How does an antibody grip a surface where acids and bases sit side by side, with only modest patches of hydrocarbon among them? That is the problem posed by this site on the co-chaperonin GroES from Polynucleobacter necessarius subsp. necessarius. All structures and binding changes here are computational predictions, not observations.

Target: MNLRPLHDRVIIKRLDQESKTASGIIIPDAAAEKPDQGEVLAVGPGKRDDGGKLNAPDVKVGDRVLFGKYAGQTVKVDSEELIVMREDDIMAVVQK

Starting antibody Fv: VH: QVQLVQSGAEVKKPGSSVKVSCKASGGSLRLYIMSWVRQAPGQGLEWMGSISSLVGTTNYAQKFQGRVTITADESTSTAYMELSSLRSEDTAVYYCARQRLRAFRHWGQGTLVTVSS VL: DIQMTQSPSSVSASVGDRVTITCRASQGIDSDLNWYQQKPGKAPKLLIYAASTLYSGVPSRFSGSGSGTDFTLTISSLQPEDFATYYCQQSYSGYTFGQGTKVEIK

Computed backbone of the complex, before any changes:
């Protein structure tokens, strides 16, 4: 089963603890309102503006992103949890 | 732990095709992007292309566009790279690699393909 | 395609030496730059990604720096197991490797 995100939707996999530690950003599991981190696995084609032009999301496959812990919708693929969220739910691309 | 096991060495004639396999242990291919990188004897590394099984798309380096086909079989957790119209300069070790955060973190052992008449 | 140029092509060094390898991109690539180590007959191993982030299990004597077009890999005190060929790789648009830098025993 393939998942192709529509519009400005992005598919994200939460990073495991090892990957989060490597970035230098530590998010405790008990910190409910703290943001989480994930890897972008797929990016939708974007939204059309008033002139009909397609505006792609400002993230790319393989980006490490920061998002609200409860942002988006969780789906299971092959026993792994993925998150489908809109671009606006992504707070930042982590660049270090 | 992820292990990538590739098919054995091959000797091919010019003009033929080769298909190299890469089996991933311990998981689904769907959740990872798989890339293929080659290295001619005594030379550097050259990326050939990638496949996202999640989306069902491929991305090929321009140099190989039209000659390379990358596929994946989810049921066997195996990715494939087929290179057609082989020439002597295609003699190389071919690696598969699993990428995360756009870095090639796990590599197969490599497959030597020798193209000679 | 984005071209990656490494220098030097090779370096002769002794155990304990500080080794610096540079990599230059033909256009801006932000911090989308990785470094790999390869020993003869073996697959490459990731050392550093995102220009400066040390991969899990890599010794702290390895460090990376740079952004934009100019990047550096530094080995602060060369060890016997560090004699290898090192490659940079951009991950900004597609993937392109530098030509490699061989670090040899003096």
């Amino acid at each position: 089963m393939n998942l192709r995100p529509l519009h400005d939707r992005v598919i994200i996999k939460r990073l495991d603890q090892e990957s989060k530690t490597a970035s230098g950003i530590i998010i405790p599991d008990a910190a409910a309102e703290k943001p989480d981190q994930g890897e972008v696995l797929a990016v939708g084609p974007g939204k059309r503006d008033d002139g009909g032009k397609l505006n792609a999301p400002d993230v790319k496959v393989g980006d490490r992103v920061l998002f609200g812990k409860y942002a988006g919708q969780t789906v299971k693929v092959d026993s792994e949890e993925l998150i489908v969220m809109r671009e606006d739910d992504i707070m930042a691309v982590v660049q270090k | 732990q992820v292990q990538l096991v590739q098919s054995g060495a091959e000797v091919k004639k010019p003009g033929s095709s080769v298909k190299v396999s890469c089996k991933a242990s311990g998981g689904s291919l769907r959740l990872y992007i798989m890339s293929w990188v080659r290295q001619a004897p005594g030379q550097g590394l050259e990326w050939m292309g990638s496949i996202s099984s999640l989306v069902g798309t491929t991305n090929y380096a321009q140099k190989f566009q039209g000659r390379v086909t990358i596929t994946a079989d989810e049921s066997t957790s195996t990715a494939y790279m087929e290179l057609s119209s082989l020439r002597s300069e295609d003699t190389a070790v071919y690696y598969c690699a699993r990428q995360r955060l756009r870095a090639f973190r796990h590599w197969g052992q490599g497959t030597l393909v020798t193209v000679s008449s | 395609d984005i071209q990656m140029t490494q220098s030097p092509s090779s370096v002769s060094a002794s155990v304990g030496d500080r080794v610096t390898i540079t990599c230059r991109a033909s256009q801006g690539i932000d911090s989308d730059l990785n470094w790999y180590q390869q020993k003869p007959g073996k697959a490459p191993k990731l050392l550093i990604y995102a220009a400066s982030t040390l991969y899990s299990g890599v010794p702290s004597r390895f460090s990376g720096s740079g952004s934009g077009t100019d990047f550096t890999l530094t080995i602060s005190s060369l060890q016997p197991e560090d004699f290898a060929t090192y490659y940079c790789q951009q991950s900004y648009s597609g993937y392109t490797f530098g030509q490699g830098t061989k670090v040899e025993i003096k």

Numbering runs sequentially along each chain. HC and LC mark the binder's heavy and light chains; unmarked residues belong to the target. Each mutant is compared with the template, the best design so far.

## Mutant 1

With HC leucine 31 to tryptophan, HC glycine 56 to aspartate, LC aspartate 32 to serine and LC serine 56 to asparagine, predicted binding is far weaker. No reliable pose emerges. In the template, HC Leu31 rests against Val77, Glu80 and Leu82, LC Asp32 pairs with Lys60, and LC Ser56 hydrogen-bonds to Glu18. Any of the swaps could be responsible.

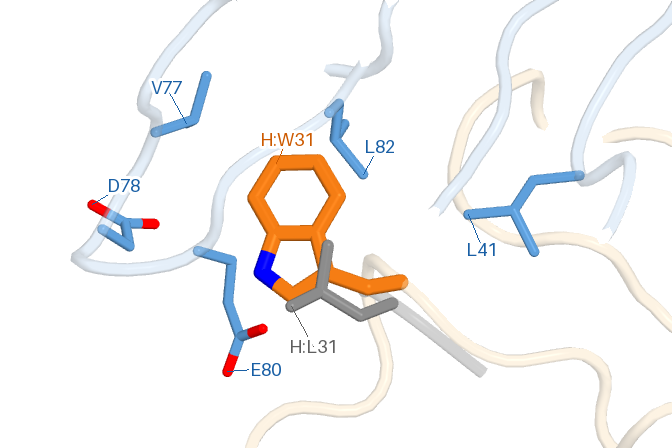
HC leucine 31 to tryptophan near Val77, Glu80 and Leu82, with the old side chain gray, the new one orange and the target blue. The close-ups each come from a single predicted structure, whose polar contacts are dashed; the text follows the consensus of the predictions, so the two can differ.

## Mutant 2

If HC leucine 31 to glutamate is introduced alone, binding is expected to weaken. The pose is uncertain, but an acid plausibly suits neither the greasy Val77 and Leu82 nor the negative Glu80.

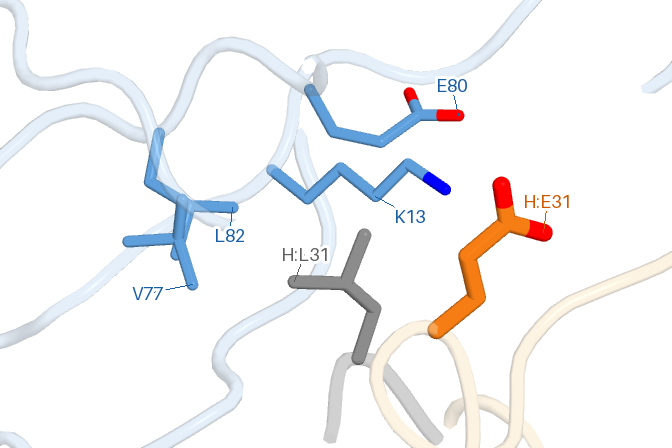
HC leucine 31 to glutamate, laid onto the template's pose, near Lys13, Val77, Glu80 and Leu82.

## Mutant 3

This mutant carries HC leucine 29 to phenylalanine, and predicted binding is enhanced. Neither side chain touches the target steadily, so the effect may come through the shape of CDR-H1. HC Tyr32 gains contact with Leu41, while HC Ser28 releases Asp78. This becomes the template.

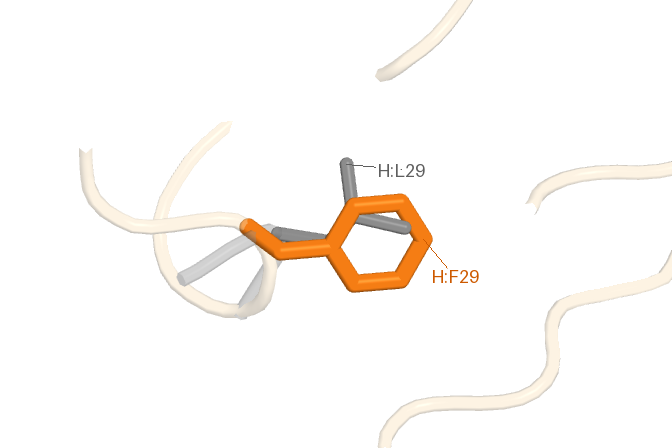
HC leucine 29 to phenylalanine, with no target residue close enough to draw.

## Mutant 4

Under HC serine 52 to tyrosine, HC valine 55 to threonine, HC arginine 100 to glutamate and LC serine 31 to glycine, computed affinity moves downward. HC Tyr52 gains a hydrogen bond to the Leu41 backbone, but HC Arg100's salt bridge to Glu39 disappears. Facing that acid with another is a likely cost.

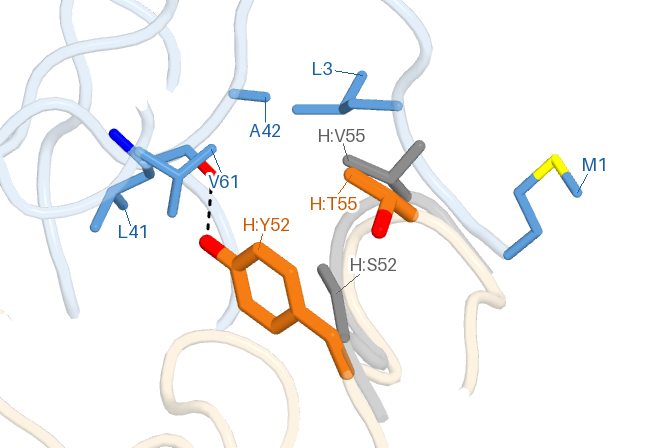
HC valine 55 to threonine and serine 52 to tyrosine near Leu3, Leu41 and Ala42.

## Mutant 5

With HC serine 52 to asparagine, HC valine 55 to threonine, HC glutamine 99 to glutamate and HC arginine 100 to lysine, the modelled binder holds on more tightly. HC Asn52 reaches the Leu41 backbone, which the serine did not, and HC Lys100 pairs with Asp16 instead of Glu39. HC Thr55 only grazes the target, and HC Glu99 makes no lasting contact. Elsewhere, LC Asp30 gains a hydrogen bond to Gln95. No swap can claim sole credit, and all enter the template.

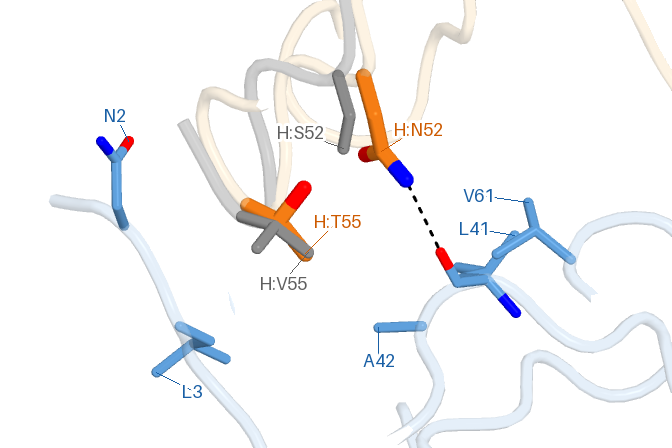
HC valine 55 to threonine and serine 52 to asparagine near Asn2, Leu3, Leu41 and Ala42.

## Mutant 6

If LC alanine 50 to isoleucine is introduced, predicted binding weakens. The larger side chain presses against Lys96, which alanine only brushes, but LC Asp30 loses Gln95. The bulk may disturb the fit around the target's C-terminus.

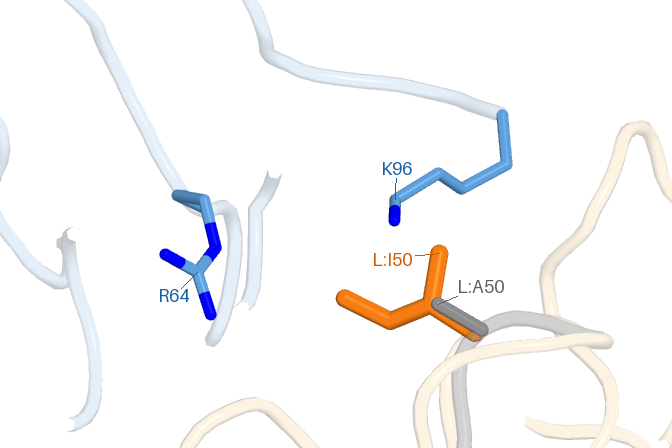
LC alanine 50 to isoleucine near Arg64 and Lys96.

## Mutant 7

Here the swap is LC serine 56 to tyrosine, and predicted binding is diminished. The hydrogen bond to Glu18 goes, as do those from LC Asp30 to Gln95 and LC Ser31 to the Lys96 backbone. Tyrosine probably holds its hydroxyl too far out to replace serine's.

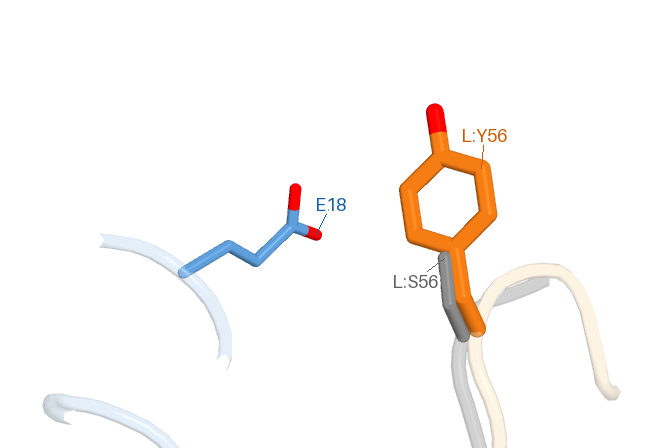
LC serine 56 to tyrosine near Glu18.

## Mutant 8

Under HC arginine 30 to serine, HC serine 53 to lysine, HC leucine 101 to valine and LC tyrosine 49 to lysine, computed affinity drops sharply. HC Ser30 hydrogen-bonds to Asp78 but gives up the salt bridge and the hold on Met1 and Val77. HC Val101 falls short of Leu15 and Arg64, and LC Lys49 brings positive charge close to Arg64. Each could contribute.

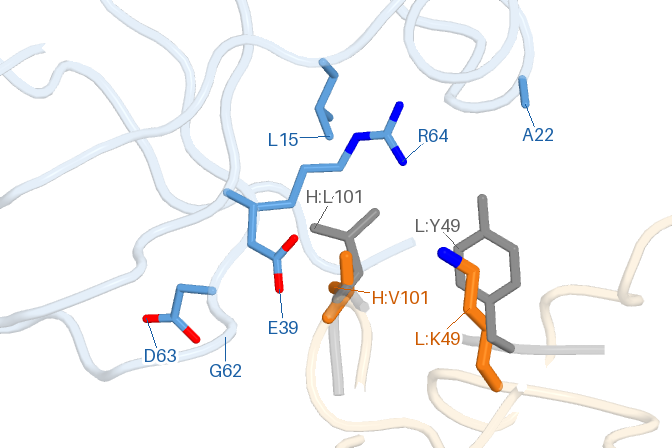
HC leucine 101 to valine and LC tyrosine 49 to lysine near Leu15, Ala22, Glu39 and Arg64.

## Mutant 9

With HC serine 28 to arginine, HC threonine 55 to valine, HC leucine 101 to alanine and LC aspartate 32 to serine, predicted binding is much looser. The model settles on no dependable pose. Alanine lacks leucine's reach toward Leu15 and Arg64, and serine cannot form a salt bridge with Lys60.

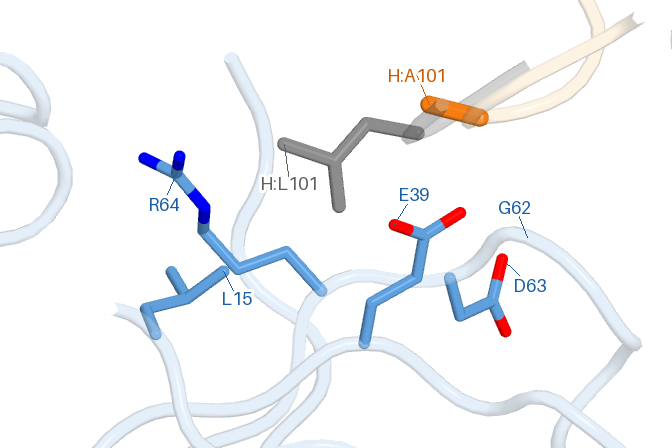
HC leucine 101 to alanine near Leu15, Glu39 and Arg64.

## Mutant 10

If HC leucine 101 to tyrosine is introduced, binding is expected to weaken greatly. The local contacts do not explain this: tyrosine still touches Leu15, Glu39 and Arg64 and keeps the backbone hydrogen bond to Glu39. However, the LC loses its hydrogen bonds to Glu18, Gln95 and the Lys96 backbone, perhaps because the ring shifts the binder.

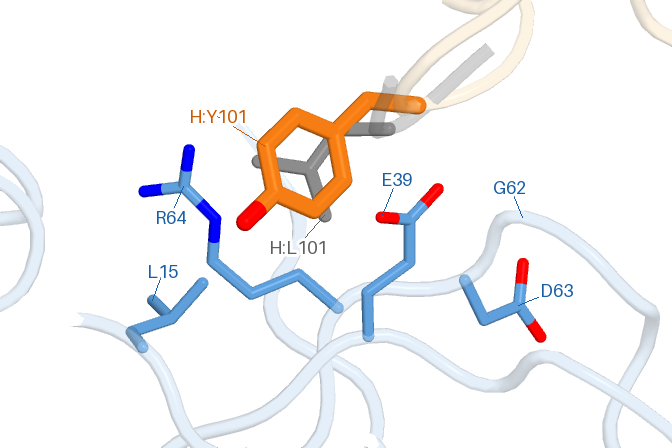
HC leucine 101 to tyrosine near Leu15, Glu39 and Arg64.

## Mutant 11

This mutant combines HC leucine 101 to tryptophan, LC serine 31 to threonine, LC alanine 50 to lysine and LC tyrosine 92 to asparagine; predicted binding is greatly diminished. HC Trp101 spreads onto Asp63 but loses the backbone bond to Glu39, and LC Thr31 lets go of Lys96. LC Asn92 still bonds to Lys60, through its backbone.

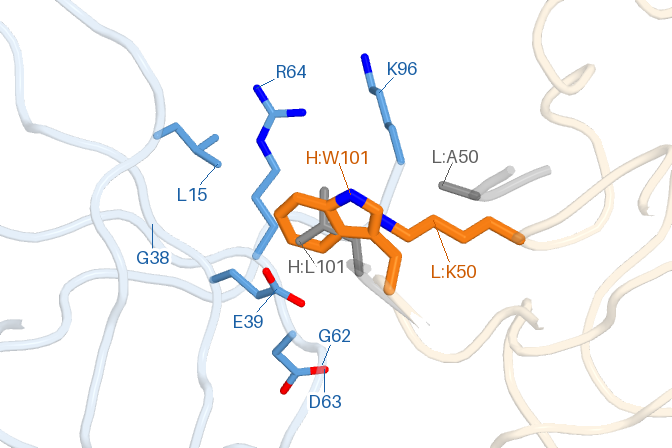
HC leucine 101 to tryptophan and LC alanine 50 to lysine near Leu15, Glu39, Asp63, Arg64 and Lys96.

## Mutant 12

Under HC serine 28 to asparagine, HC arginine 30 to glycine, HC lysine 100 to isoleucine and LC alanine 50 to valine, modelled affinity falls steeply. The salt bridges to Asp78 and Asp16 both vanish, which probably outweighs LC Val50's new contact with Lys96.

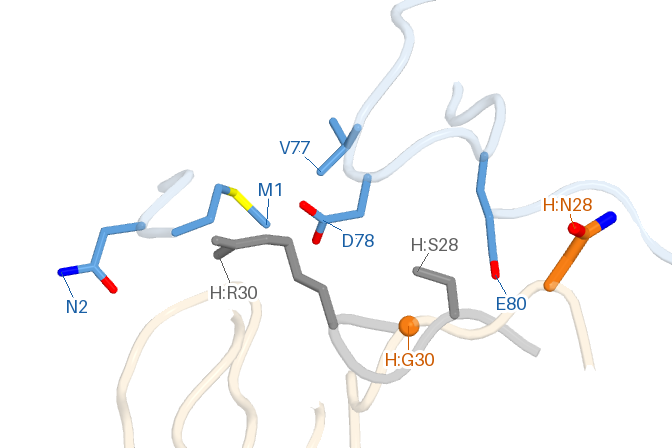
HC arginine 30 to glycine and serine 28 to asparagine near Met1, Val77, Asp78 and Glu80.

## Mutant 13

With HC arginine 30 to valine, HC threonine 55 to isoleucine, HC lysine 100 to tryptophan and HC leucine 101 to asparagine, the binder is predicted to bind far less tightly. Its placement is unresolved. Again Asp78 and Asp16 are denied their positive partners, though the other swaps may also matter.

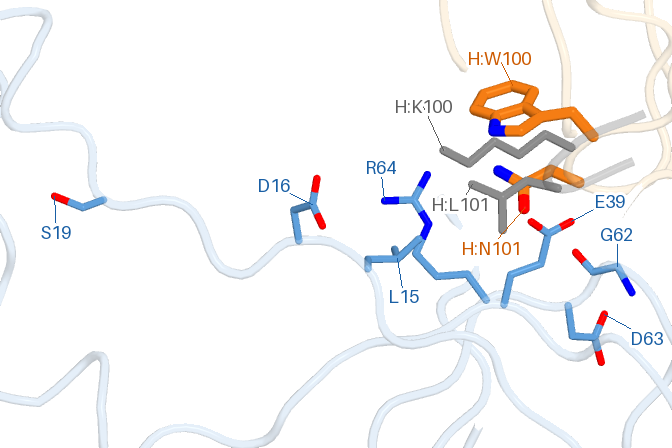
HC leucine 101 to asparagine and lysine 100 to tryptophan near Leu15, Asp16, Glu39 and Arg64.

## Mutant 14

If HC glycine 56 to glutamine, HC leucine 101 to asparagine, LC aspartate 30 to isoleucine and LC aspartate 32 to asparagine are introduced, predicted binding weakens severely. There is no trustworthy pose to inspect, but the swaps remove the acids that engage Gln95 and Lys60, along with the leucine that covers Leu15.

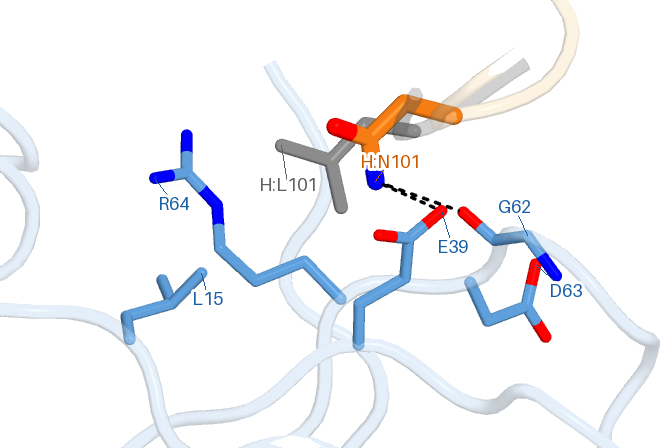
HC leucine 101 to asparagine near Leu15, Glu39 and Arg64.

## Mutant 15

The swap is HC serine 53 to tyrosine, and predicted binding is roughly preserved. Serine skims Asn2, and tyrosine skims Met1 and Asn2, suggesting spare room but little to grip. The template keeps serine.

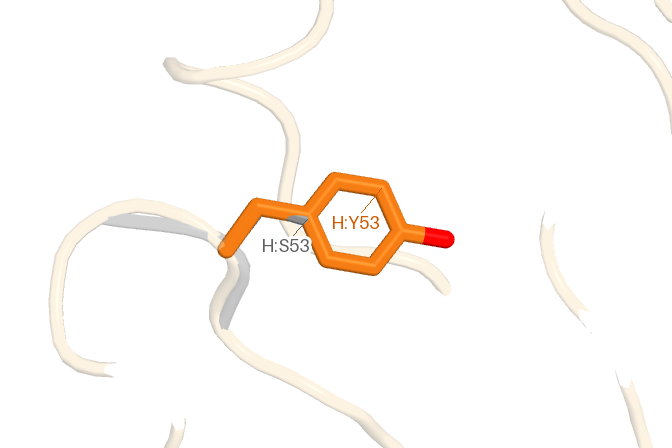
HC serine 53 to tyrosine, with no target residue close enough to draw.

## Mutant 16

Under HC lysine 100 to leucine, computed affinity plunges. No convincing pose remains. Leucine cannot pair with Asp16, and this lone swap supports the inference that the position needs positive charge.

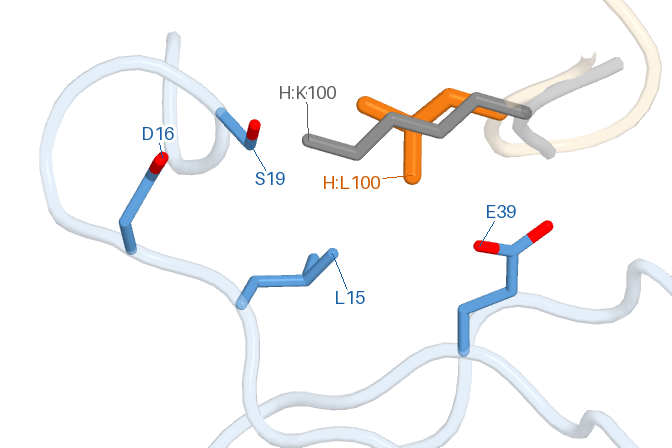
HC lysine 100 to leucine near Leu15, Asp16 and Glu39.

## Mutant 17

With HC leucine 101 to asparagine alone, predicted binding is much weaker. Asparagine keeps the backbone bond to Glu39 and adds a hydrogen bond to the Gly62 backbone, but leucine's packing against Leu15, Glu39 and Arg64 is gone. The LC loses the same bonds as with tyrosine here, so leucine's shape and greasiness may help seat the whole binder.

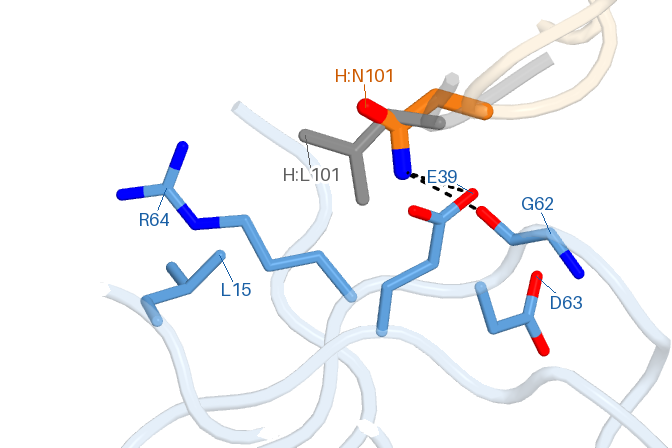
HC leucine 101 to asparagine near Leu15, Glu39, Gly62 and Arg64.

## Mutant 18

If HC leucine 54 to threonine, HC arginine 102 to glutamine, LC serine 31 to glutamine and LC tyrosine 92 to glutamine are introduced, binding is expected to weaken drastically. The pose is undetermined. In the template, HC Leu54 nestles among Leu3, Ile11, Leu41 and Leu82, and HC Arg102 pairs with Asp63. Smaller, polar threonine and neutral glutamine seem poor substitutes.

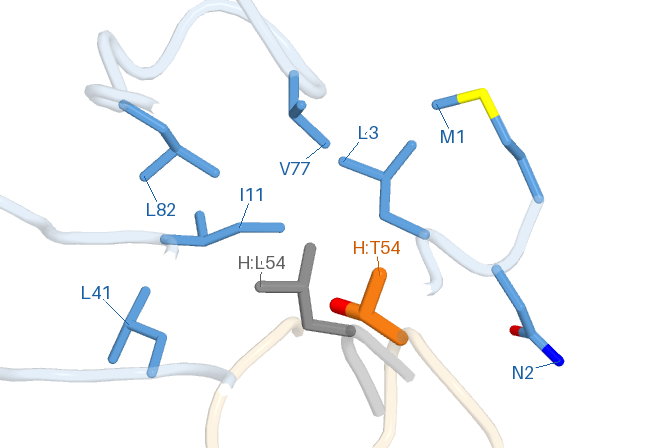
HC leucine 54 to threonine, laid onto the template's pose, near Leu3, Ile11, Leu41 and Leu82.

## What this target wants

The best design is mutant 5, which differs from the start by HC Phe29, Asn52, Thr55, Glu99 and Lys100. It is predicted to bind far better than the starting antibody, with moderate confidence in the interface.

Final design: VH: QVQLVQSGAEVKKPGSSVKVSCKASGGSFRLYIMSWVRQAPGQGLEWMGSINSLTGTTNYAQKFQGRVTITADESTSTAYMELSSLRSEDTAVYYCAREKLRAFRHWGQGTLVTVSS VL: DIQMTQSPSSVSASVGDRVTITCRASQGIDSDLNWYQQKPGKAPKLLIYAASTLYSGVPSRFSGSGSGTDFTLTISSLQPEDFATYYCQQSYSGYTFGQGTKVEIK

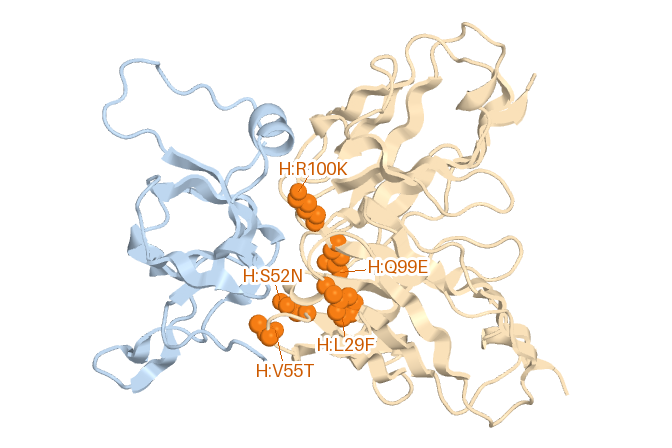
The final complex, with the target pale blue, the binder pale orange and side chains that differ from the start as orange spheres.

The predictions favor leucines on the hydrophobic patches: HC Leu31 by Leu82, HC Leu101 by Leu15 and Arg64, and HC Leu54 among Leu3, Ile11, Leu41 and Leu82. Around them they favor matched charges: HC Lys100 with Asp16, HC Arg30 with Asp78, HC Arg102 with Asp63 and LC Asp32 with Lys60. The case for HC Leu54, HC Arg30, HC Arg102 and LC Asp32 is less direct, since none is swapped alone.

They also favor phenylalanine at HC 29 and compact polar side chains at the edges, including HC Asn52 and LC Asp30, Ser31 and Ser56. They argue against an acid at HC 31, losing the positive charge at HC 100, added bulk at LC 50 or 56, and aromatic or polar replacements at HC 101, even ones that keep or add local contacts.